# Fitting a nanobody to a Planctomycetota carrier domain

The target is a carrier domain-containing protein from Planctomycetota, possibly just one domain of it: MDRTELSQMLLELVEDETGDKFSEISDDTDLRTGLRLDSLDMVSLILKIETRLSIKIESDELNGVTTVGRMLDLLQAKLDSCADRKAA

The binder starts as this nanobody: QLQLVESGGGLVQAGGSLRLSCTASGSVYVAGWFRQGPGKEREFVASIDSRYGRTYYADSVKGRFTISRDNAKNTLYLQMNSLKSEDTAVYYCAAVTRYYSSRPERHWGKGTRVTVSS

Predicted starting complex, target first:
């Protein structure tokens, strides 16, 4: 899944979580203030992402992940890592 | 309608400990604690998810507070150690339930008061 597809997926899940529509988001968009997600909403969103991508994200991996861009970077890294483990 | 009932608040000296409890009337997707100090906005404290039992903490409480749950009792706990005067607040249990509508529903307890004296 490339970064554009991940961005589209993330937007879909955020819109489902919030009930809001976002026409455009950027890598600099703050996950909480820019997308109107509080800390409990974020945990709910993480569970949806994990289900969709079949990955597990540890809570310490979310440290410093405050923007859309950093979230996409994390997800791409997890998908790359997950593929390597399954190839073992 | 999910019901959330907190207990365990009280007066405690700085450096002391308290354990808060929150009993839910049904299943929750994500549960956690928020707090509101005098003259302050409500802030996140800690949360735990239903799938993996993963915990999340605000930086101000990491290492001092521990969230846990007892699934058999539908009860969420917050163990608060090394309490500071800045921890004085009304503590609210919160939960998110999942619906297939446009937004998950958020539920709040009435709150339990914690006062930390110096």
């Amino acid at each position: 899944m490339d970064r554009t597809e991940l961005s589209q997926m993330l937007l879909e899940l955020v819109e489902d979580e919030t009930g809001d529509k976002f026409s455009e988001i950027s890598d600099d968009t703050d996950l909480r203030t820019g997308l109107r997600l509080d800390s409990l909403d974020m945990v709910s969103l993480i569970l949806k992402i994990e289900t969709r991508l079949s990955i597990k994200i540890e809570s310490d991996e979310l440290n410093g992940v405050t923007t859309v861009g950093r979230m996409l970077d994390l997800l791409q890294a997890k998908l790359d890592s997950c593929a390597d483990r399954k190839a073992a | 309608q999910l019901q959330l009932v907190e207990s365990g608040g009280g007066l405690v000296q700085a450096g002391g400990s308290l354990r808060l409890s929150c009993t839910a009337s049904g299943s929750v997707y994500v549960a956690g604690w928020f707090r509101q100090g005098p003259g302050k906005e409500r802030e996140f404290v800690a949360s735990i998810d239903s799938r993996y039992g993963r915990t999340y903490y605000a930086d101000s409480v990491k290492g001092r507070f521990t969230i846990s749950r007892d699934n058999a009792k539908n009860t969420l706990y917050l163990q608060m150690n090394s309490l500071k005067s800045e921890d004085t607040a009304v503590y609210y249990c919160a939960a998110v339930t999942r619906y297939y509508s446009s937004r998950p529903e958020r539920h709040w307890g009435k709150g339990t008061r914690v006062t930390v004296s110096s």

The site is mostly helical. The target's Leu40, Val43 and Leu47 form a hydrophobic stripe along one helix, with the acidic Glu17, Asp38, Asp41 and Glu50 around it. The nanobody covers the stripe with nonpolar side chains and reaches toward the acids with arginines. Residues are numbered sequentially along each chain, not by an antibody scheme.

All structures and outcomes here come from computational prediction, not from laboratory measurement. Each mutant is built from the best design so far, the incumbent, and compared with it.

## CDR3 and its base

The first mutant combines A94M and R98D, and it is a poorer predicted binder than the starting design. The binder's Ala94, at the base of the third binding loop (CDR3), only grazes target Leu40, while its Arg98 has no steady partner. The mutant cannot be placed on the target with confidence, so its contacts are unknown. Methionine may crowd the base of the loop, or aspartate may be unwelcome near the target's acids.

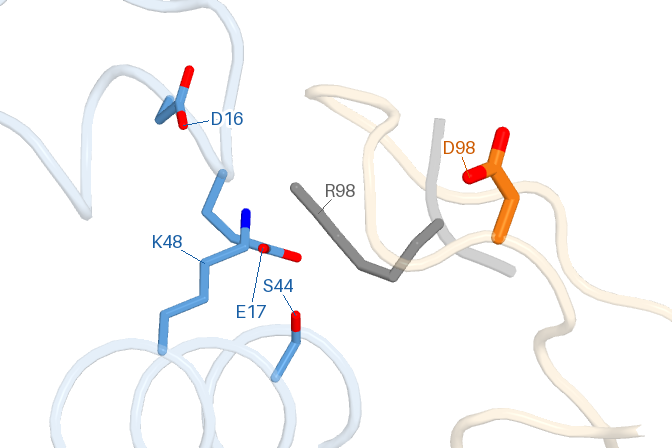
R98D near target Asp16, Glu17, Ser44 and Lys48, with the old side chain in gray, the new one in orange and target residues in blue. Here and below, any dashes link polar atoms that lie close in one sampled model; the discussion ignores those that don't recur across predictions.

R98H alone leaves predicted binding about the same. Neither arginine nor histidine holds a steady contact with the target here, so there seems to be little to lose or gain. The starting design remains the incumbent.

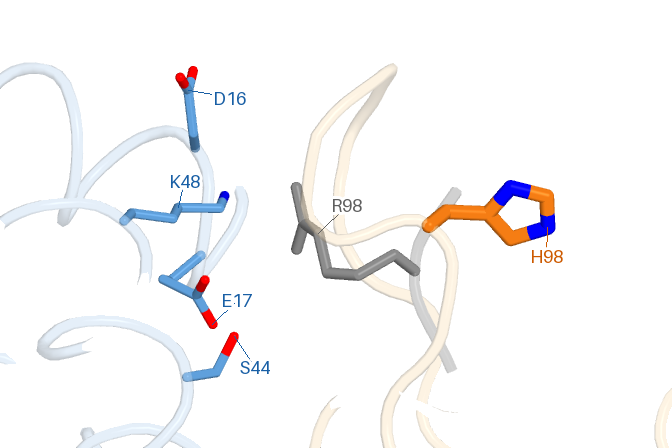
R98H beside target Asp16, Glu17, Ser44 and Lys48.

A95P is predicted to diminish binding. Like its neighbor, the binder's Ala95 just brushes target Leu40, and with proline in its place no reliable complex emerges. Proline restricts the backbone and removes an amide hydrogen, which could distort the strand leading into CDR3.

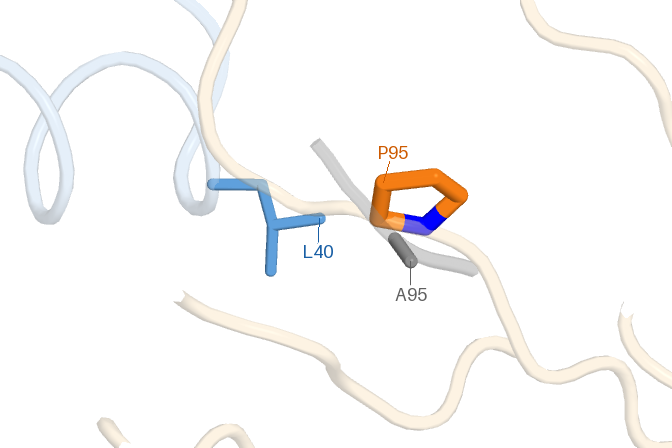
A95P and target Leu40, with the mutant laid onto the incumbent's pose.

Farther along the loop, R103E also gives a poorer predicted binder. The original arginine lightly touches target Asp16, Thr18 and Gly19, whereas the mutant's position on the target is uncertain. Reversing the charge beside an acidic patch plausibly turns a loose attraction into repulsion.

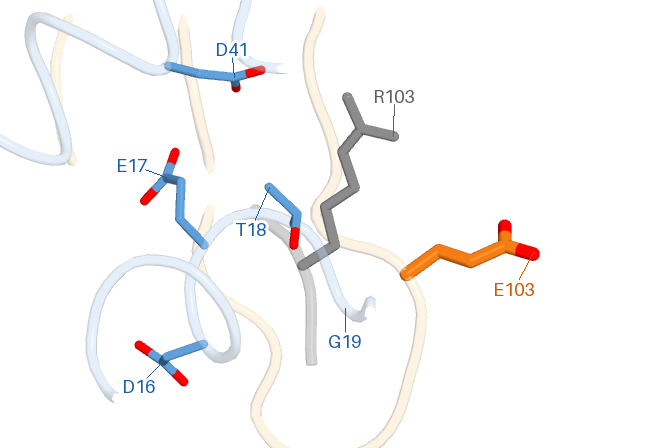
R103E with target Asp16, Glu17, Thr18, Gly19 and Asp41.

## The hydrophobic stripe and its rim

Together, Y52R and R106N are predicted to diminish binding. In the incumbent, Tyr52 of CDR2 rests against target Lys56. The binder's Arg106 forms salt bridges with target Asp38 and Asp41 while also lying against Leu40. A short, neutral asparagine cannot make those bridges, which is a likely cost, but with two mutations and no trustworthy pose the blame cannot be assigned.

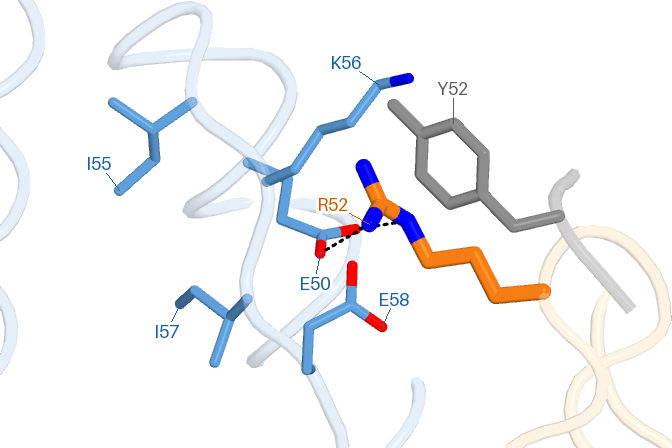
Y52R near target Glu50 and the stretch from Ile55 to Glu58.

The triple mutant Y29M, G32K and Y52L is a far poorer predicted binder. Beforehand, the binder's Tyr29 in CDR1 lies against target Ser44 and Leu47, its Tyr52 meets target Lys56, and its Gly32 skims target Leu40. Afterward, the prediction settles on no clear arrangement. A long, charged lysine where glycine left room beside the stripe is a natural suspect, though losing two aromatic rings may also matter.

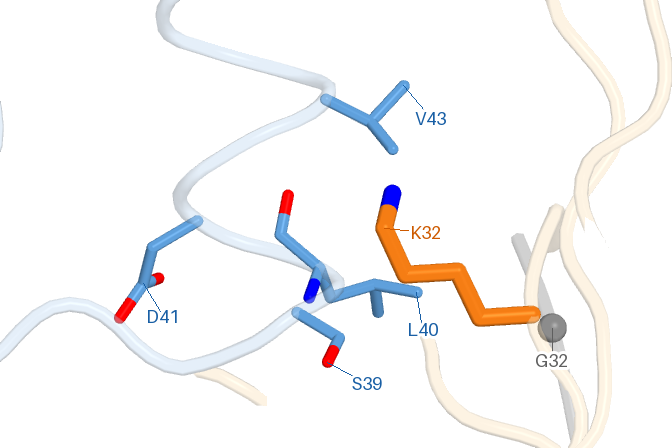
G32K laid onto the incumbent's pose, beside target Ser39, Leu40, Asp41 and Val43.

Predicted binding also diminishes with V30I and D49Y. Both positions face the stripe: the binder's Val30 nestles among target Leu40, Val43 and Ser44, and its Asp49 touches target Leu47. Both replacements add bulk, so they may overfill an already close fit, although there is no dependable pose to confirm it.

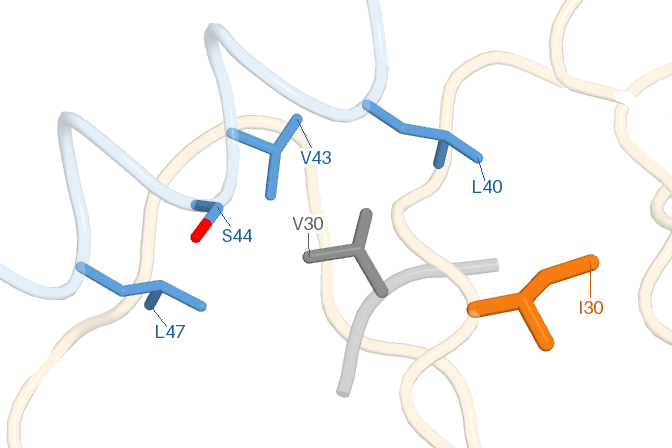
V30I among target Leu40, Val43, Ser44 and Leu47.

Y29H makes little difference to predicted binding. Histidine sits against target Ser44 and Leu47 just as tyrosine does, suggesting that a smaller, more polar ring serves about equally well. The mutation is not carried forward.

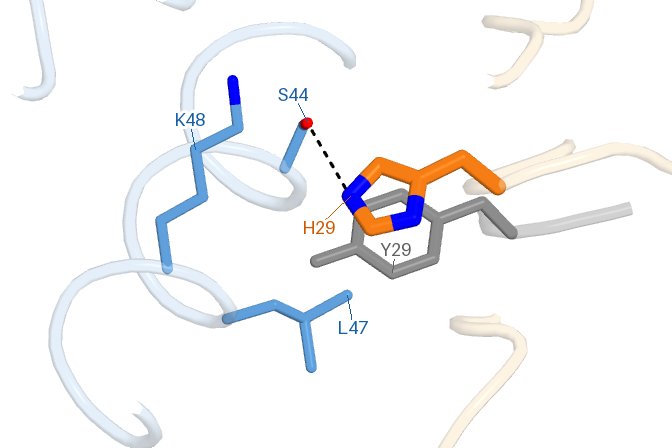
Y29H beside target Ser44, Leu47 and Lys48.

Pairing R54Y with S102K produces a poorer predicted binder. The binder's Arg54 makes a salt bridge to target Glu50 and a hydrogen bond to the backbone of target Ile57, while its Ser102 has no lasting contact. The new side chains cannot be located reliably. Since tyrosine cannot replace the charge pairing, R54Y is the likelier cause, but it is not tested alone.

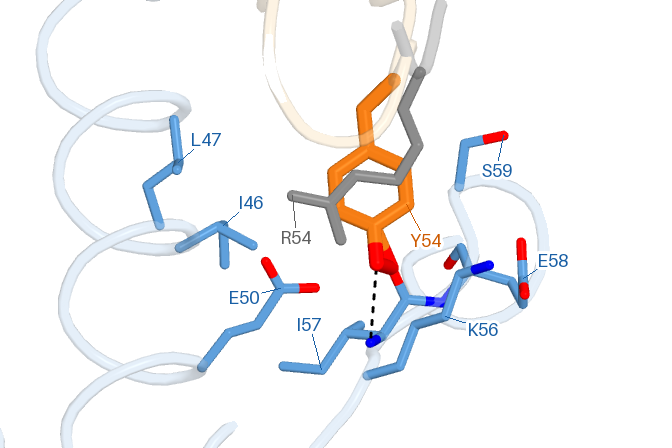
R54Y with surrounding target residues, including Leu47, Glu50, Ile57 and Ser59.

Y29T, S101P and R103L together are predicted to diminish binding. They replace the ring that lies on target Ser44 and Leu47, a CDR3 serine with no steady contact, and the arginine that skims target Asp16. No convincing complex results. Lost packing, a stiffened loop and a missing positive charge are all possible reasons.

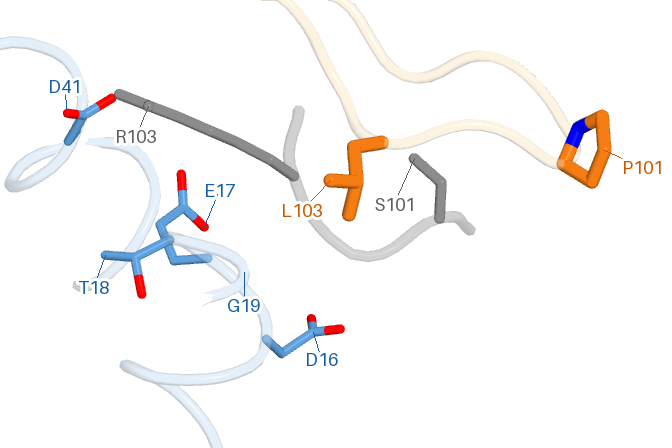
R103L and S101P laid onto the incumbent's pose, near target Asp16 to Gly19 and Asp41.

The single mutant S47R is a poorer predicted binder as well. The binder's small Ser47 is only just in contact with target Leu40 and Val43. The mutant's placement is unresolved, but arginine is probably too large and too charged for a spot facing these hydrophobic residues. The starting design is still the incumbent.

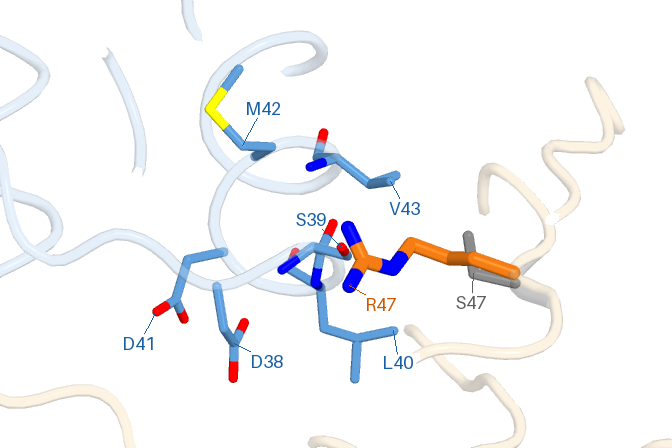
S47R laid onto the incumbent's pose, alongside target Asp38 to Val43.

D49E is predicted to boost binding, and this mutant becomes the incumbent. Aspartate reaches only target Leu47, whereas glutamate lies against both Val43 and Leu47. The charge is unchanged, so the gain probably comes from the extra methylene group, which lets a slim, flexible side chain cover more of the stripe. The tyrosine tried here earlier is much bulkier, though it came with V30I and cannot be judged separately.

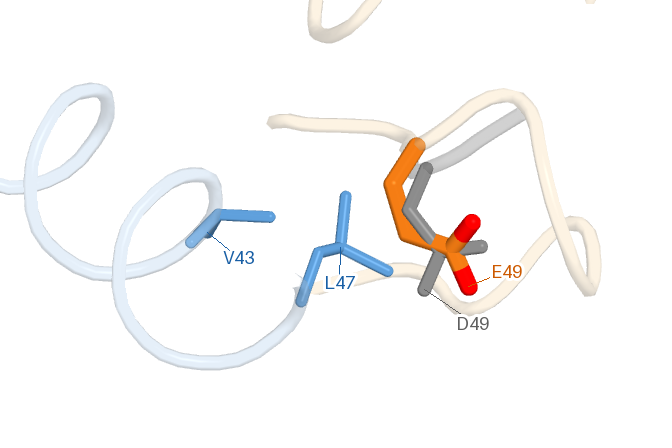
D49E next to target Val43 and Leu47.

## The loops around target Glu17, Ser44 and Lys48

Adding A31S and P104S makes a better predicted binder, and both are kept. Binder position 31 grazes target Leu40 before and after. The clearer change is in CDR3, where Pro104 simply rests on target Glu17. Ser104 keeps that contact and adds hydrogen bonds to target Glu17 and Lys48, plus a backbone-to-backbone hydrogen bond with target Asp16.

Serine offers a hydroxyl and a backbone amide hydrogen, both of which proline lacks and both of which suit this polar patch. That makes P104S the more plausible contributor, although no mutant isolates it. The gain comes despite the binder's Arg51 losing a hydrogen bond to the backbone of target Leu47.

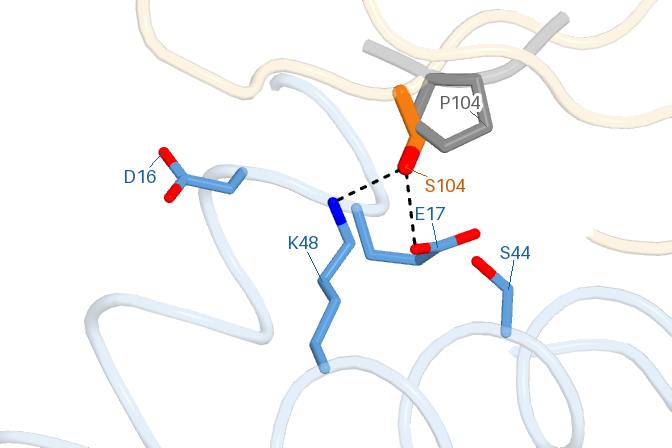
P104S with target Asp16, Glu17, Ser44 and Lys48.

V96I with S101G is predicted to boost binding further, giving a new incumbent. The binder's Val96 touches target Leu40, and the longer isoleucine extends to target Ser44 as well. Position 101 makes no steady contact as either serine or glycine, so any effect there may come through loop flexibility. Elsewhere, the binder's Tyr29 gains a hydrogen bond to the backbone of target Lys48 and its Tyr52 now meets target Leu47, suggesting a small shift in the fit.

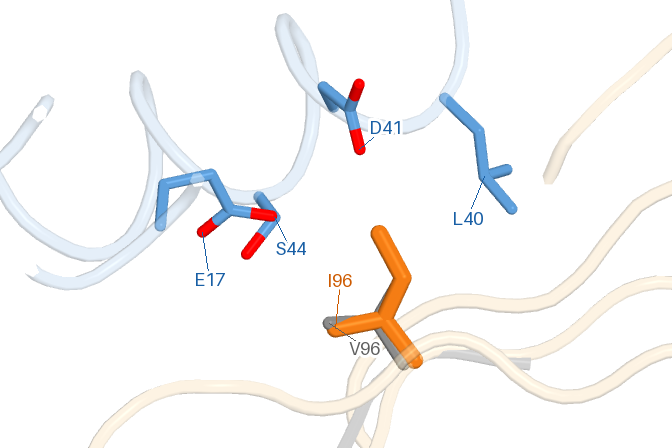
V96I among target Glu17, Leu40, Asp41 and Ser44.

The mutant carrying V28A, Y29A and Y99G is a better predicted binder, and all three mutations go forward. Binder positions 28 and 99 have no steady target contact in either form. Position 29 gives up its packing on target Ser44 and Leu47 and its hydrogen bond to target Lys48, leaving an alanine that scarcely reaches Leu47. The binder's Tyr52 also slips off that leucine.

In exchange, the binder's previously idle Arg98 forms a salt bridge with target Glu17 and a hydrogen bond to target Ser44. One reading is that smaller side chains give CDR3 the room or freedom to bring this arginine in, though which mutation allows it is unknown.

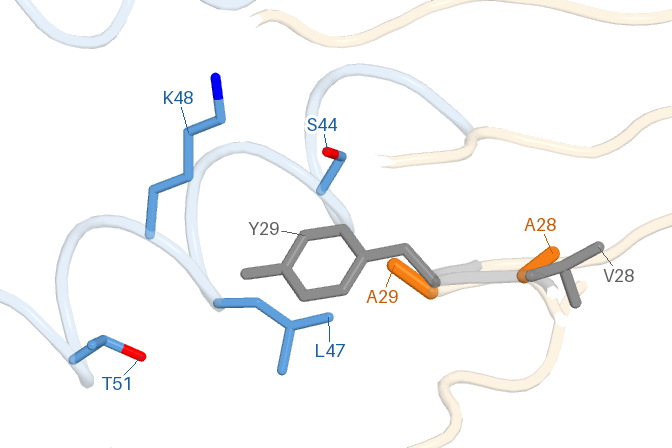
Y29A and V28A near target Ser44, Leu47, Lys48 and Thr51.

Combining R54H and S104L is predicted to diminish binding sharply. In the incumbent, Arg54 holds target Glu50 and Ile57 on one side of the stripe, and Ser104 bonds to target Asp16, Glu17 and Lys48 on the other. Histidine is shorter than arginine and mostly neutral, and leucine has no hydroxyl. Weakening both polar anchors at once could explain why the mutant finds no credible pose.

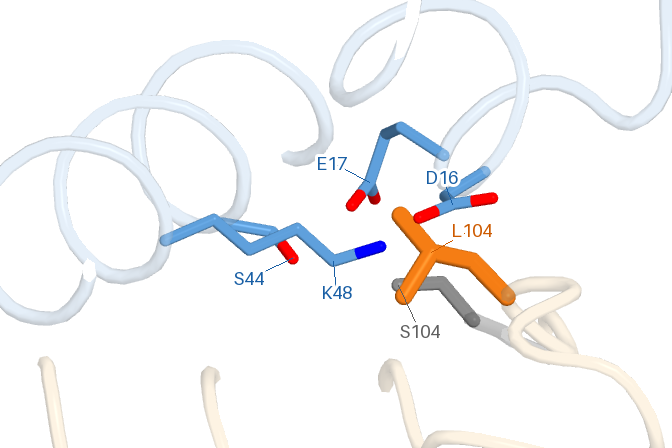
S104L laid onto the incumbent's pose, with target Asp16, Glu17, Ser44 and Lys48.

I96V with R103Q yields a poorer predicted binder, so the incumbent stands. Back as valine, binder position 96 keeps target Leu40 but loses Ser44. The binder's Arg103, which by now lies against target Asp16, becomes a glutamine that only brushes target Glu15 and Asp16. The salt bridge from the binder's Arg98 to target Glu17 disappears too. Reduced packing and reduced charge attraction may both contribute.

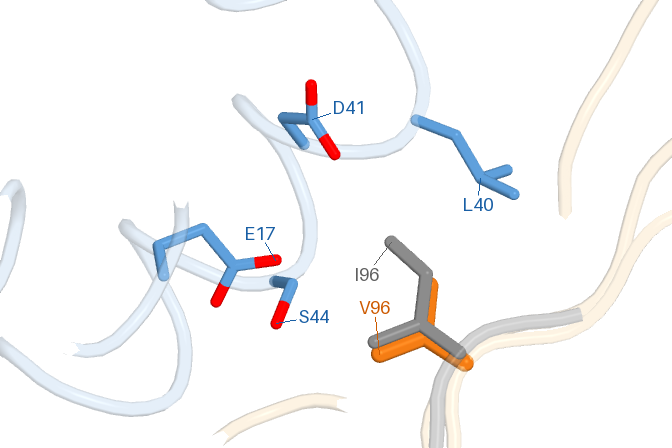
I96V beside target Glu17, Leu40, Asp41 and Ser44.

## The whole interface

The best design carries V28A, Y29A, A31S, D49E, V96I, Y99G, S101G and P104S. It is a far better predicted binder than the starting nanobody, and its interface is modeled with confidence.

Its sequence is: QLQLVESGGGLVQAGGSLRLSCTASGSAAVSGWFRQGPGKEREFVASIESRYGRTYYADSVKGRFTISRDNAKNTLYLQMNSLKSEDTAVYYCAAITRGYGSRSERHWGKGTRVTVSS

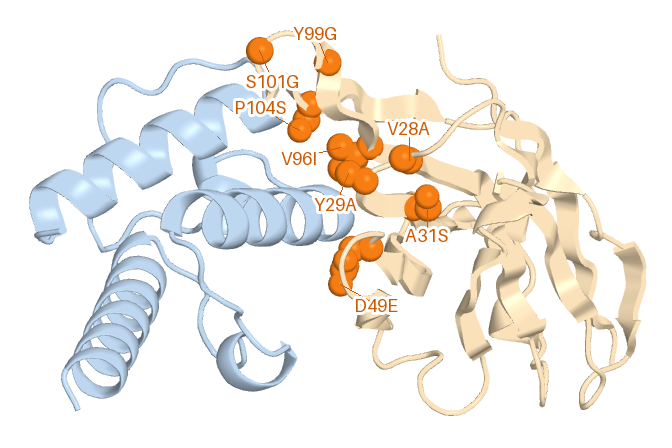
The final complex, with the target in pale blue, the binder in pale orange and the side chains that differ from the start as orange spheres.

At the center, the predictions favor close packing over target Leu40, Val43 and Leu47. The binder supplies it with aliphatic side chains at Val30 and Ile96, aromatic rings at Phe34 and Tyr56, and the carbon chain of Glu49, the only improvement isolated by a single mutation. Its Phe44 and Tyr52 extend the covered surface to target Ser39 and Lys56.

Around the rim, they favor positive charges and hydrogen bond donors. The binder's Arg54 pairs with target Glu50, its Arg106 with target Asp38 and Asp41, and its Arg98 with target Glu17. Its Arg103 lies against target Asp16, its Arg51 bonds to target Thr51, and its small, polar Ser104 ties into target Asp16, Glu17 and Lys48. Small residues at binder positions 28, 29 and 99 are favored as a group.

The clearest things to avoid in the binder are proline at 95, arginine at 47 and a negative charge at 103, each of which diminishes predicted binding on its own. The combined mutants argue, less directly, against bulky residues at 32 and 94 and against giving up the polar anchors at 54, 104 and 106.